Engineer: The target is a MarR-family transcriptional regulator from Desulfovibrionaceae.

Target sequence: MRDFDDVMPLFMTLGAVLTTFARIERRPVDFGLGVTLYPAEVHMLSALDLAGGAGVTGLAASCGVTKGAVSQMVKRLAAKGLVAREPDEPRGRVVLTPLGQAVSRAHFEFHKAHDREFLDYLRGLSEQDYAVCREMCRRMKAWMEAYPE

Starting Fv, heavy and light chains: VH: DVQLQESGPSLVKPSQTLSLTCSVTGDSLTSNLWSWIRKFPGNRLEYMGFVTFEGTTYYNPSLKSRISITRDTSKNQYYLDLNSVTTEDTATYYCANEILGYWGQGTLVTVSA VL: DIVLTQSPATLSVTPGNSVSLSCRASQSVRKYLHWYQQKSHESPRLLIKYASTLHSGIPSRFSGSGSGTDFTLSINSVETEDFGMYFCQQSDELPVTFGGGTKLEIK

Structure prediction before any mutation:
Amino acid sequence: MRDFDDVMPLFMTLGAVLTTFARIERRPVDFGLGVTLYPAEVHMLSALDLAGGAGVTGLAASCGVTKGAVSQMVKRLAAKGLVAREPDEPRGRVVLTPLGQAVSRAHFEFHKAHDREFLDYLRGLSEQDYAVCREMCRRMKAWMEAYPE
Amino acid sequence: DVQLQESGPSLVKPSQTLSLTCSVTGDSLTSNLWSWIRKFPGNRLEYMGFVTFEGTTYYNPSLKSRISITRDTSKNQYYLDLNSVTTEDTATYYCANEILGYWGQGTLVTVSA
Amino acid sequence: DIVLTQSPATLSVTPGNSVSLSCRASQSVRKYLHWYQQKSHESPRLLIKYASTLHSGIPSRFSGSGSGTDFTLSINSVETEDFGMYFCQQSDELPVTFGGGTKLEIK
Repeated sequence: MRDFDDVMPLFMTLGAVLTTFARIERRPVDFGLGVTLYPAEVHMLSALDLAGGAGVTGLAASCGVTKGAVSQMVKRLAAKGLVAREPDEPRGRVVLTPLGQAVSRAHFEFHKAHDREFLDYLRGLSEQDYAVCREMCRRMKAWMEAYPE
Repeated sequence: DVQLQESGPSLVKPSQTLSLTCSVTGDSLTSNLWSWIRKFPGNRLEYMGFVTFEGTTYYNPSLKSRISITRDTSKNQYYLDLNSVTTEDTATYYCANEILGYWGQGTLVTVSA
Repeated sequence: DIVLTQSPATLSVTPGNSVSLSCRASQSVRKYLHWYQQKSHESPRLLIKYASTLHSGIPSRFSGSGSGTDFTLSINSVETEDFGMYFCQQSDELPVTFGGGTKLEIK
């Protein structure tokens, strides 16, 4: 077994990654279309883009949030002109507007350009090394979900 | 039911400003995009731009600085101003929420001396 | 701007027969392609949204297919009320653009 002191640098690096991710997720972003969005809002637009529209329940599942949080976010996005509710149903599908689609595209192109190096690193891993990475991520997720509130 | 209705002059002289109003009933301007679209003689459709509830606008670059779209949420109306018109601006003008399939009946505006 | 090219410009059909209308985009619009019908002296009527989703209240004889750059509107068993102009519209990129239209007329 590795000495505890040998593991602590990895644990400290994990902490820095999580802190950096949380900071990034709080930061509003302007995609050059006159609309400023938080990453969670952009992620909802991307989920709608992929599905071609969705109901509140489907969005809650895709985004990992409550239905109430989805309803409030949809209201804010609609006021910004990014989404619309289809009129046929009281709980109608939420769809993207052309502005929402433009924002989703800008977000996709941003990640395509900025994430390439890291994604190519992952794609270049051996089958065994990739399996280790997957298992580590799975264990970290379970650990965090069991953490005392 | 949502209904949109264009109103304004049917004749405008070259170099003047074309000004139109869209009245929305059966829904509120509190969400979505509220668009102006025009159809030229010969059936060519052109997307002019939109305004949002929060006041964000988009204008087709082909119209550059000639176009202004504004709204008045208390009257449930939004507006088109097209400056420095020429005879090439003769068209049927629609207000629309085209994503949801709502269109006004259209108003023909002729630009002529 | 994304150019949408519709073909044919005019399509003559006997009522009861089926037709297909084509729309080709100058670059991928993914599935953000919509179809409208416009009859004389009427406003455009949304038929198909997102390439293949039938708009509420539109008869099931209308259908759409395609993605990317090549799209088709199909009308199964054309009825006399279906004659008029058909436009495609993309909403993947601003400005929103429309095709030049296909006129559907009685043979």

Analyst: Structures and outcomes alike are computed here; nothing has been tested experimentally, so every effect is a model's prediction.

Engineer: The first design carries heavy-chain L33K + L100I, in CDR-H1 and CDR-H3. What do those leucines do beforehand?

Analyst: Heavy-chain L33 packs against target G81, T97 and L99, while heavy-chain L100 rests on target A84. With both substitutions, predicted affinity falls sharply, and the starting Fv remains the current lead. The model no longer places the complex reliably, so there are no new contacts to read. A likely reason is that lysine brings a charge into a mostly nonpolar contact, though the pair doesn't separate its effect from that of L100I.

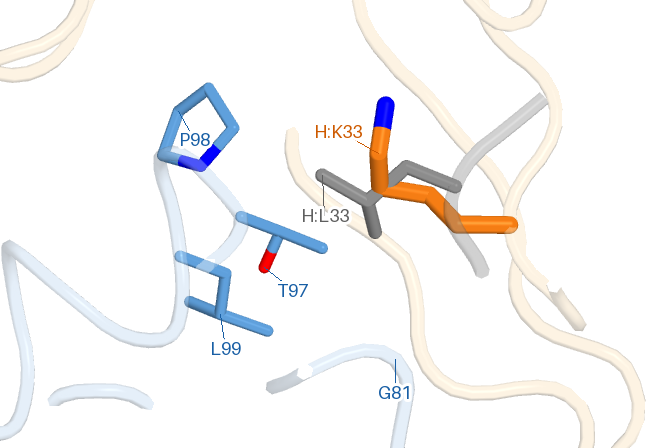
Heavy-chain L33K, with the old side chain in gray, the new one in orange and target residues G81, T97, P98 and L99 in blue. In every panel, a dashed line is a polar contact in that particular model; a bond that most other predictions lack is treated as absent in the text.

Engineer: Next is heavy-chain I99F + light-chain L94Y, one in each chain's third CDR. What is there to lose?

Analyst: Heavy-chain I99 packs on target T97 and P98, and light-chain L94 on target L99. The design scores far below the current lead in the predictions, which therefore stays as it was. Again no dependable pose emerges. Both new side chains are larger than the old ones, so crowding is a plausible cause, but either could be responsible.

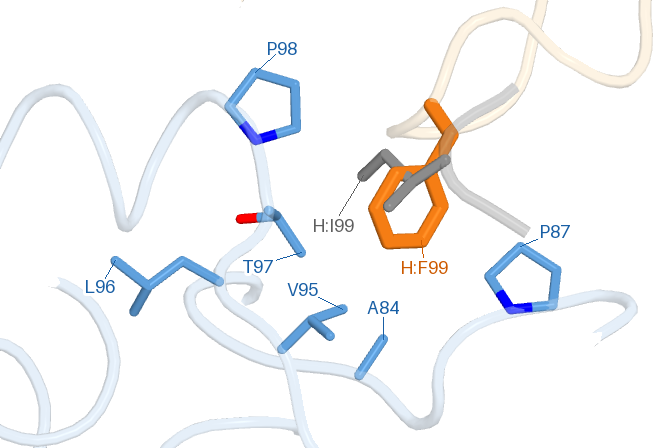
Heavy-chain I99F beside target residues A84, P87, V95, L96, T97 and P98.

Engineer: What about heavy-chain L33H + F50Y, in CDR-H1 and CDR-H2?

Analyst: L33 has the contacts already described, and heavy-chain F50 packs on target L99. Together, the two substitutions are predicted to weaken binding greatly, so neither is kept. The interface can't be modelled with confidence. Histidine and tyrosine both add polarity where the old side chains meet nonpolar surface, which probably suits this patch poorly.

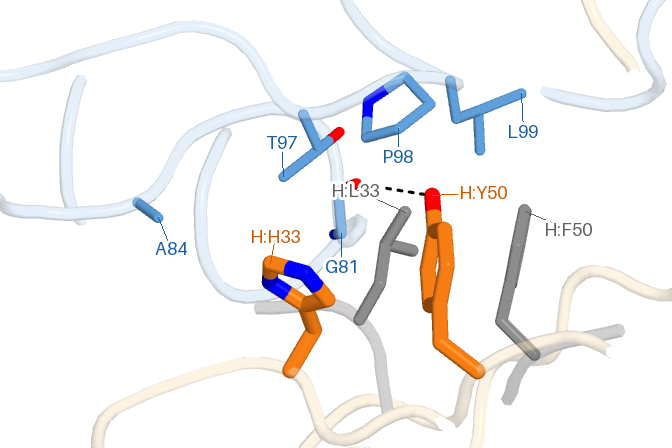
Heavy-chain L33H and F50Y near target residues G81, A84, T97, P98 and L99.

Engineer: Now heavy-chain T56S + light-chain Y50V, both in second CDRs.

Analyst: Heavy-chain T56 makes only slight contact with target G34 and V35. Light-chain Y50 does more, packing on target V95. Predicted binding is reduced, though less drastically than in the earlier designs, and the current lead is retained. Neither new residue holds a lasting contact with the target. Valine is smaller than tyrosine and may simply offer less surface, but the loss can't be assigned to one substitution.

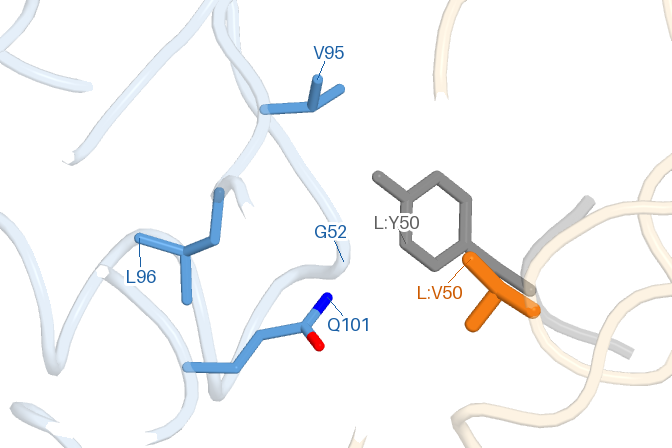
Light-chain Y50V with target residues G52, V95, L96 and Q101.

Engineer: The light chain changes twice in the next design: Y32D in CDR-L1 + S56Q in CDR-L2. What do the originals touch?

Analyst: Light-chain Y32 hydrogen-bonds to both the side chain and backbone of target D49 and packs on target Q101. Light-chain S56 hydrogen-bonds to target D88. After the substitutions, predicted affinity drops steeply, and the lead is unchanged. The pose becomes unreliable. Aspartate would put a negative charge near target D49, also negative, so repulsion is a reasonable inference; S56Q may contribute too.

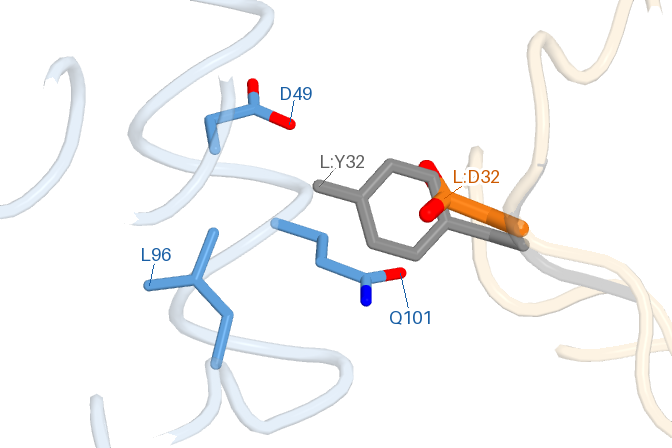
Light-chain Y32D near target residues D49, L96 and Q101.

Engineer: Consider two neighboring positions in the first CDRs: heavy-chain N32G + light-chain K31R.

Analyst: Heavy-chain N32 pairs backbone to backbone with target A78 and packs on A84. Light-chain K31 has no lasting target contact. Predicted binding is improved, and both substitutions carry forward in a new current lead. G32 now pairs through its backbone with target V83, while heavy-chain S31 gains a side-chain hydrogen bond to the backbone of target R85. Light-chain R31 lightly touches D49, L50, A51 and G52. Losing the bulk at position 32 may let the loop settle differently, but the gain belongs to the pair.

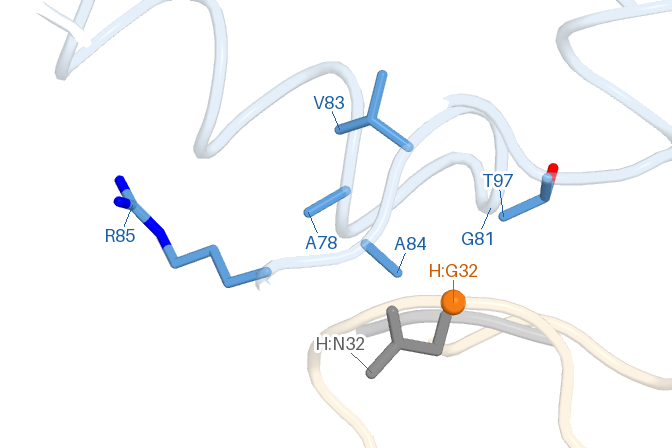
Heavy-chain N32G with target residues A78, G81, V83, A84, R85 and T97.

Engineer: From that lead, take heavy-chain G32D + E54D, in CDR-H1 and CDR-H2. What is at stake?

Analyst: G32 has its backbone bond to target V83. Heavy-chain E54 pairs through its backbone with target A79 and packs on A79 and K80. The design scores below the current lead in predicted binding, so G32 and E54 stay. D54 keeps all of E54's listed contacts. D32 loses the backbone bond, lightly touching A78, G81, V83, A84 and T97 instead, and S31 loses its bond to R85. A charged side chain probably suits those uncharged neighbors poorly, although E54D isn't tested alone.

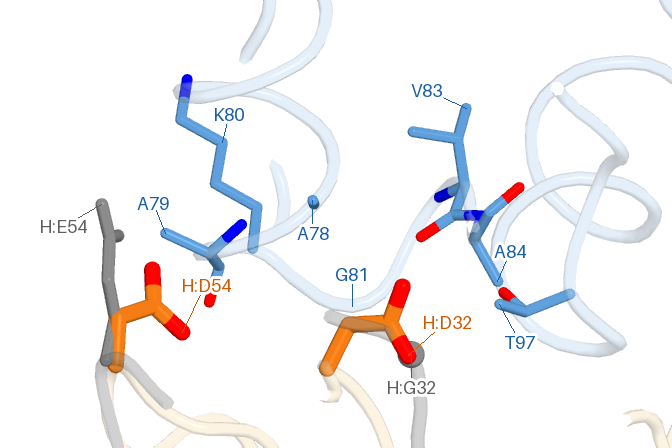
Heavy-chain G32D and E54D with target residues A78, A79, K80, G81, V83, A84 and T97.

Engineer: Light-chain R30H + Y32R rearranges CDR-L1. Which contacts does it disturb?

Analyst: Light-chain R30 forms a salt bridge with target D49 but sits near target R105, which has the same charge. Y32 still bonds to D49 and packs on Q101. Predicted binding is unchanged, and neither substitution is adopted. H30 has no steady contact, whereas R32 forms its own salt bridge with D49 and bonds to Q101, though it too lies near R105. One positive charge appears to stand in for another.

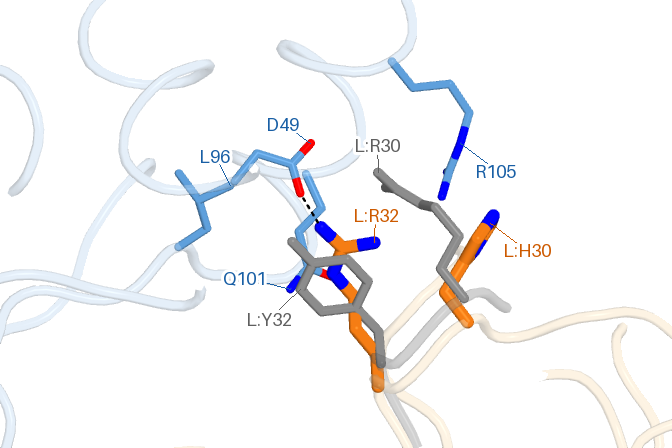
Light-chain Y32R and R30H with target residues D49, L96, Q101 and R105.

Engineer: The same tyrosine changes again in heavy-chain Y102K + light-chain Y32H. What does Y102 contribute?

Analyst: Heavy-chain Y102, in CDR-H3, only grazes target P87; Y32 has the contacts just given. This design is predicted to bind about as well as the current lead, which stays. K102 has no steady contact, and H32 keeps Q101 but loses its bonds to D49. Elsewhere, S31 and G32 lose hydrogen bonds while heavy-chain I99 and L100 gain packing. These gains may offset the losses, but the contacts don't settle it.

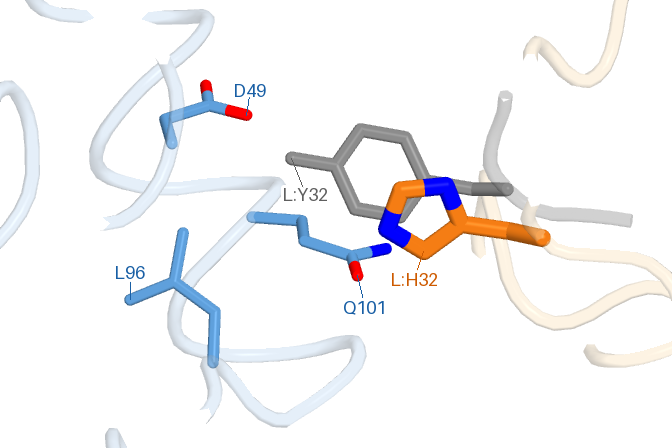
Light-chain Y32H beside target residues D49, L96 and Q101.

Engineer: Next, heavy-chain T30S + I99T, in CDR-H1 and CDR-H3.

Analyst: Heavy-chain T30 slightly touches target A78 and A79, and I99 packs on T97 and P98. The design is predicted to strengthen binding, so S30 and T99 join the current lead. S30 now pairs backbone to backbone with A79, and G32 gains a similar bond with A78. T99 has only light contacts, with A84, V95, L96, T97 and P98. A smaller residue at 99 may relieve crowding, but the two effects aren't separated.

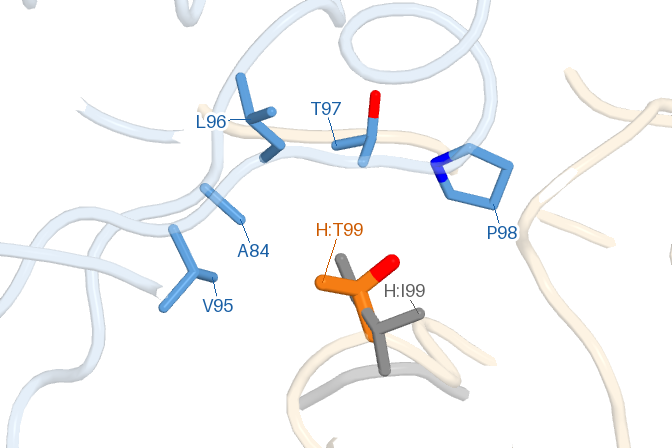
Heavy-chain I99T with target residues A84, V95, L96, T97 and P98.

Engineer: How about light-chain Y50N + V96I, in CDR-L2 and CDR-L3?

Analyst: In this lead, Y50 makes only light contact with target G52, V95, L96 and Q101, while light-chain V96 packs on P98. Predicted affinity stays about level, and the original pair is kept. N50 touches only G52, and I96 still packs on P98. Light-chain S91 loses a backbone hydrogen bond to Q101, while T99 gains packing on T97. With Y50 contributing so little here, its replacement may cost little.

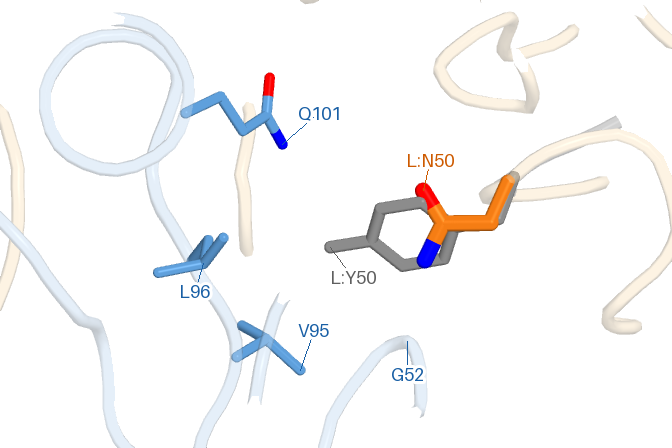
Light-chain Y50N with target residues G52, V95, L96 and Q101.

Engineer: Light-chain R31H + S91D comes next, in CDR-L1 and CDR-L3. What do these residues hold?

Analyst: R31 hydrogen-bonds to the backbone of target D49. S91 packs on P98 and bonds to Q101 through both backbone and side chain. Predicted binding is greatly reduced, leaving the lead in place. H31 only grazes D49 and G52, while D91 retains the packing and the backbone bond. The lost hydrogen bonds may matter, but they don't fully explain so large a fall.

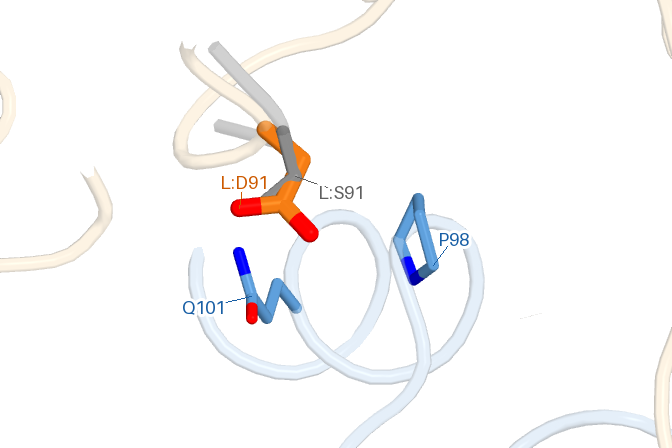
Light-chain S91D near target residues P98 and Q101.

Engineer: Now heavy-chain S31N + light-chain E93F, in CDR-H1 and CDR-L3.

Analyst: S31 bonds through its side chain to the backbone of target R85, and light-chain E93 lightly touches target R105. Predicted affinity rises, and N31 and F93 enter the current lead. N31 keeps the bond to R85 and adds packing on A84 and R85; F93 packs on R105. These contacts outlast the loss of backbone bonds at G32 and S91. Larger side chains probably cover more target surface, though the shares of the gain are unknown.

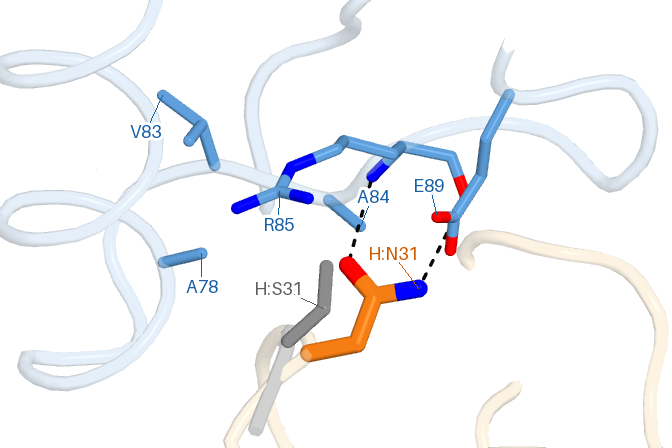
Heavy-chain S31N with target residues A78, V83, A84, R85 and E89.

Engineer: Does more hydrophobic character matter in heavy-chain T56I + T99V?

Analyst: T56 lightly touches target L33 and G34, and T99 packs on T97. The predictions show no meaningful difference from the current lead, so both threonines remain. I56 packs on K80, while V99 packs on T97 and P98. The added contacts bring no predicted benefit, for reasons they don't reveal.

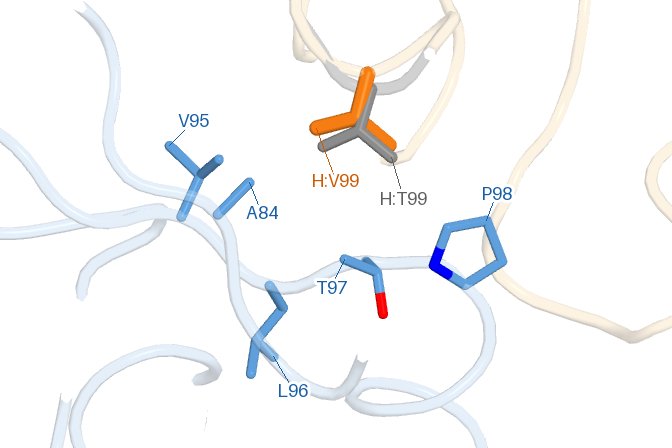
Heavy-chain T99V with target residues A84, V95, L96, T97 and P98.

Engineer: Then there is heavy-chain G32F + L100N, in CDR-H1 and CDR-H3.

Analyst: G32 pairs through its backbone with target A78, and L100 packs on A84 and E86. The combination is predicted to weaken binding severely, and the lead keeps both original residues. F32 only brushes A78, A84 and R85, while N100 packs on P87. S30 loses its backbone bond to A79, and N31 loses its bond to R85 and its packing on A84. Phenylalanine's bulk may disrupt this loop, but L100N could share the blame.

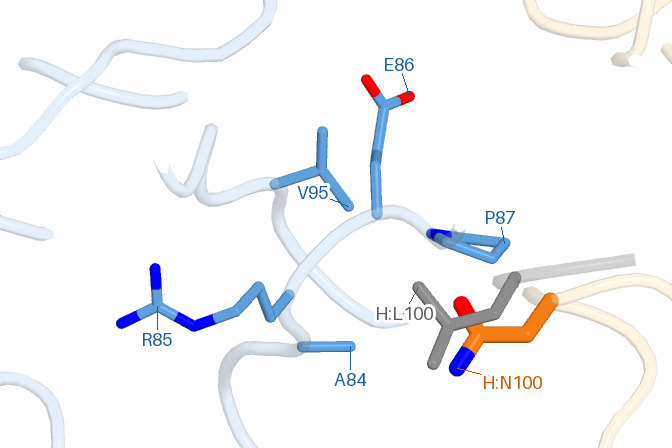
Heavy-chain L100N with target residues A84, R85, E86, P87 and V95.

Engineer: What follows from heavy-chain F53Y + light-chain R31K, in CDR-H2 and CDR-L1?

Analyst: Heavy-chain F53 packs on target A79, and R31 lightly touches D49, L50, A51 and G52. Predicted binding holds steady, and neither substitution replaces the lead's residue. Y53 still packs on A79, and K31 hydrogen-bonds to the backbone of D49. Both changes are conservative: one keeps an aromatic ring, the other a positive charge.

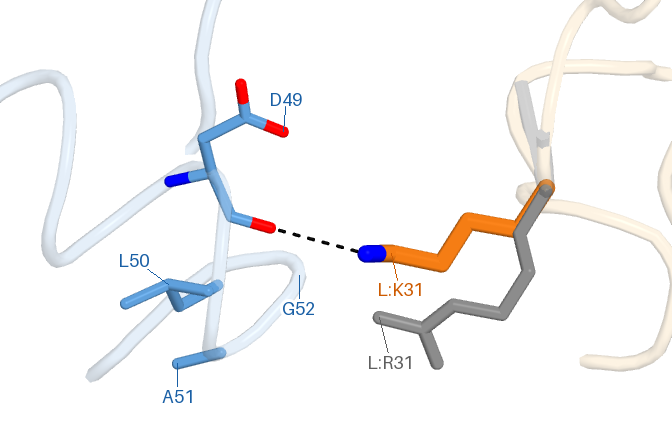
Light-chain R31K with target residues D49, L50, A51 and G52.

Engineer: And heavy-chain S30R + L33I, both in CDR-H1?

Analyst: S30 pairs backbone to backbone with target A79; L33 packs on G81, T97, P98 and L99. The design is predicted to be on par with the current lead, which stands. R30 keeps the backbone bond, and I33 keeps all the packing except that on L99. Isoleucine preserves the hydrophobic character, a likely reason the change is tolerated.

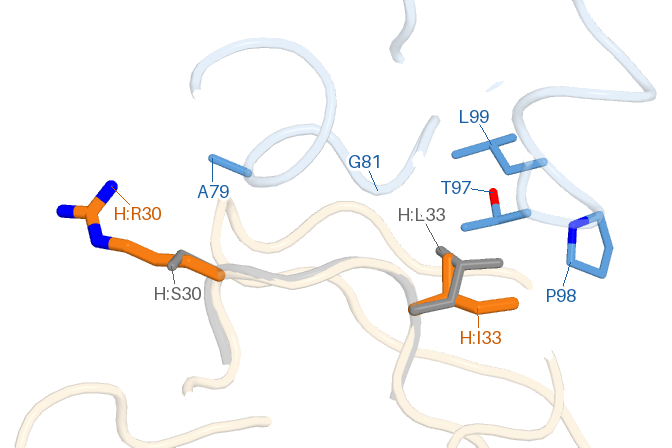
Heavy-chain L33I and S30R with target residues A79, G81, T97, P98 and L99.

Engineer: Which design finishes as the overall best, and what does it carry?

Analyst: The lead from S31N + E93F does, and its predicted binding is far better than the starting Fv's. It carries heavy-chain T30S + S31N + N32G + I99T and light-chain K31R + E93F.

Final Fv, heavy and light chains: VH: DVQLQESGPSLVKPSQTLSLTCSVTGDSLSNGLWSWIRKFPGNRLEYMGFVTFEGTTYYNPSLKSRISITRDTSKNQYYLDLNSVTTEDTATYYCANETLGYWGQGTLVTVSA VL: DIVLTQSPATLSVTPGNSVSLSCRASQSVRRYLHWYQQKSHESPRLLIKYASTLHSGIPSRFSGSGSGTDFTLSINSVETEDFGMYFCQQSDFLPVTFGGGTKLEIK

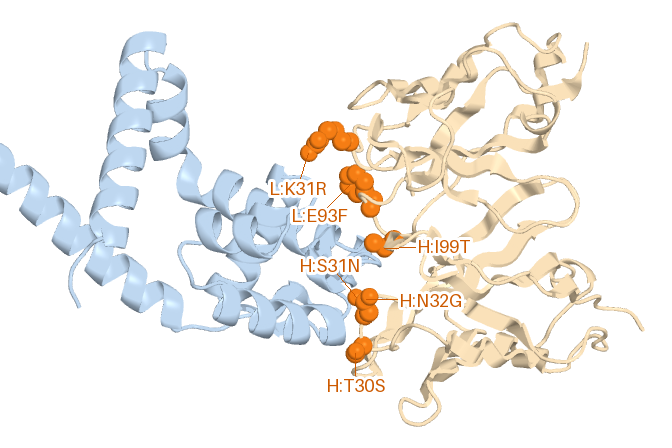
The whole final complex, with the target in pale blue, the binder in pale orange and the side chains that differ from the start as orange spheres.

Engineer: What does this target want from a binder?

Analyst: The predictions favor a hydrophobic residue at heavy-chain 33, facing G81, T97, P98 and L99: isoleucine is tolerated, while the designs with lysine or histidine fall sharply. Heavy-chain F50 and L100 also supply nonpolar packing, but their substitutions were never tested alone. At heavy-chain 99, threonine or valine looks preferable to bulky phenylalanine.

Heavy-chain 32 favors glycine; the designs with aspartate or phenylalanine there do worse. Next to it, S30 offers a backbone bond to A79, and N31 reaches R85 and A84.

On the light chain, position 31 favors arginine or lysine near D49. Position 32 tolerates tyrosine, arginine or histidine, but aspartate is best avoided beside D49. F93 packs on R105, while D92 and K49 form salt bridges with R105 and E86; those last two remain untested by substitution. Y50 gives mixed evidence: the valine design does worse, the asparagine design about the same. Since every design changes two residues, these preferences are guides, not isolated effects.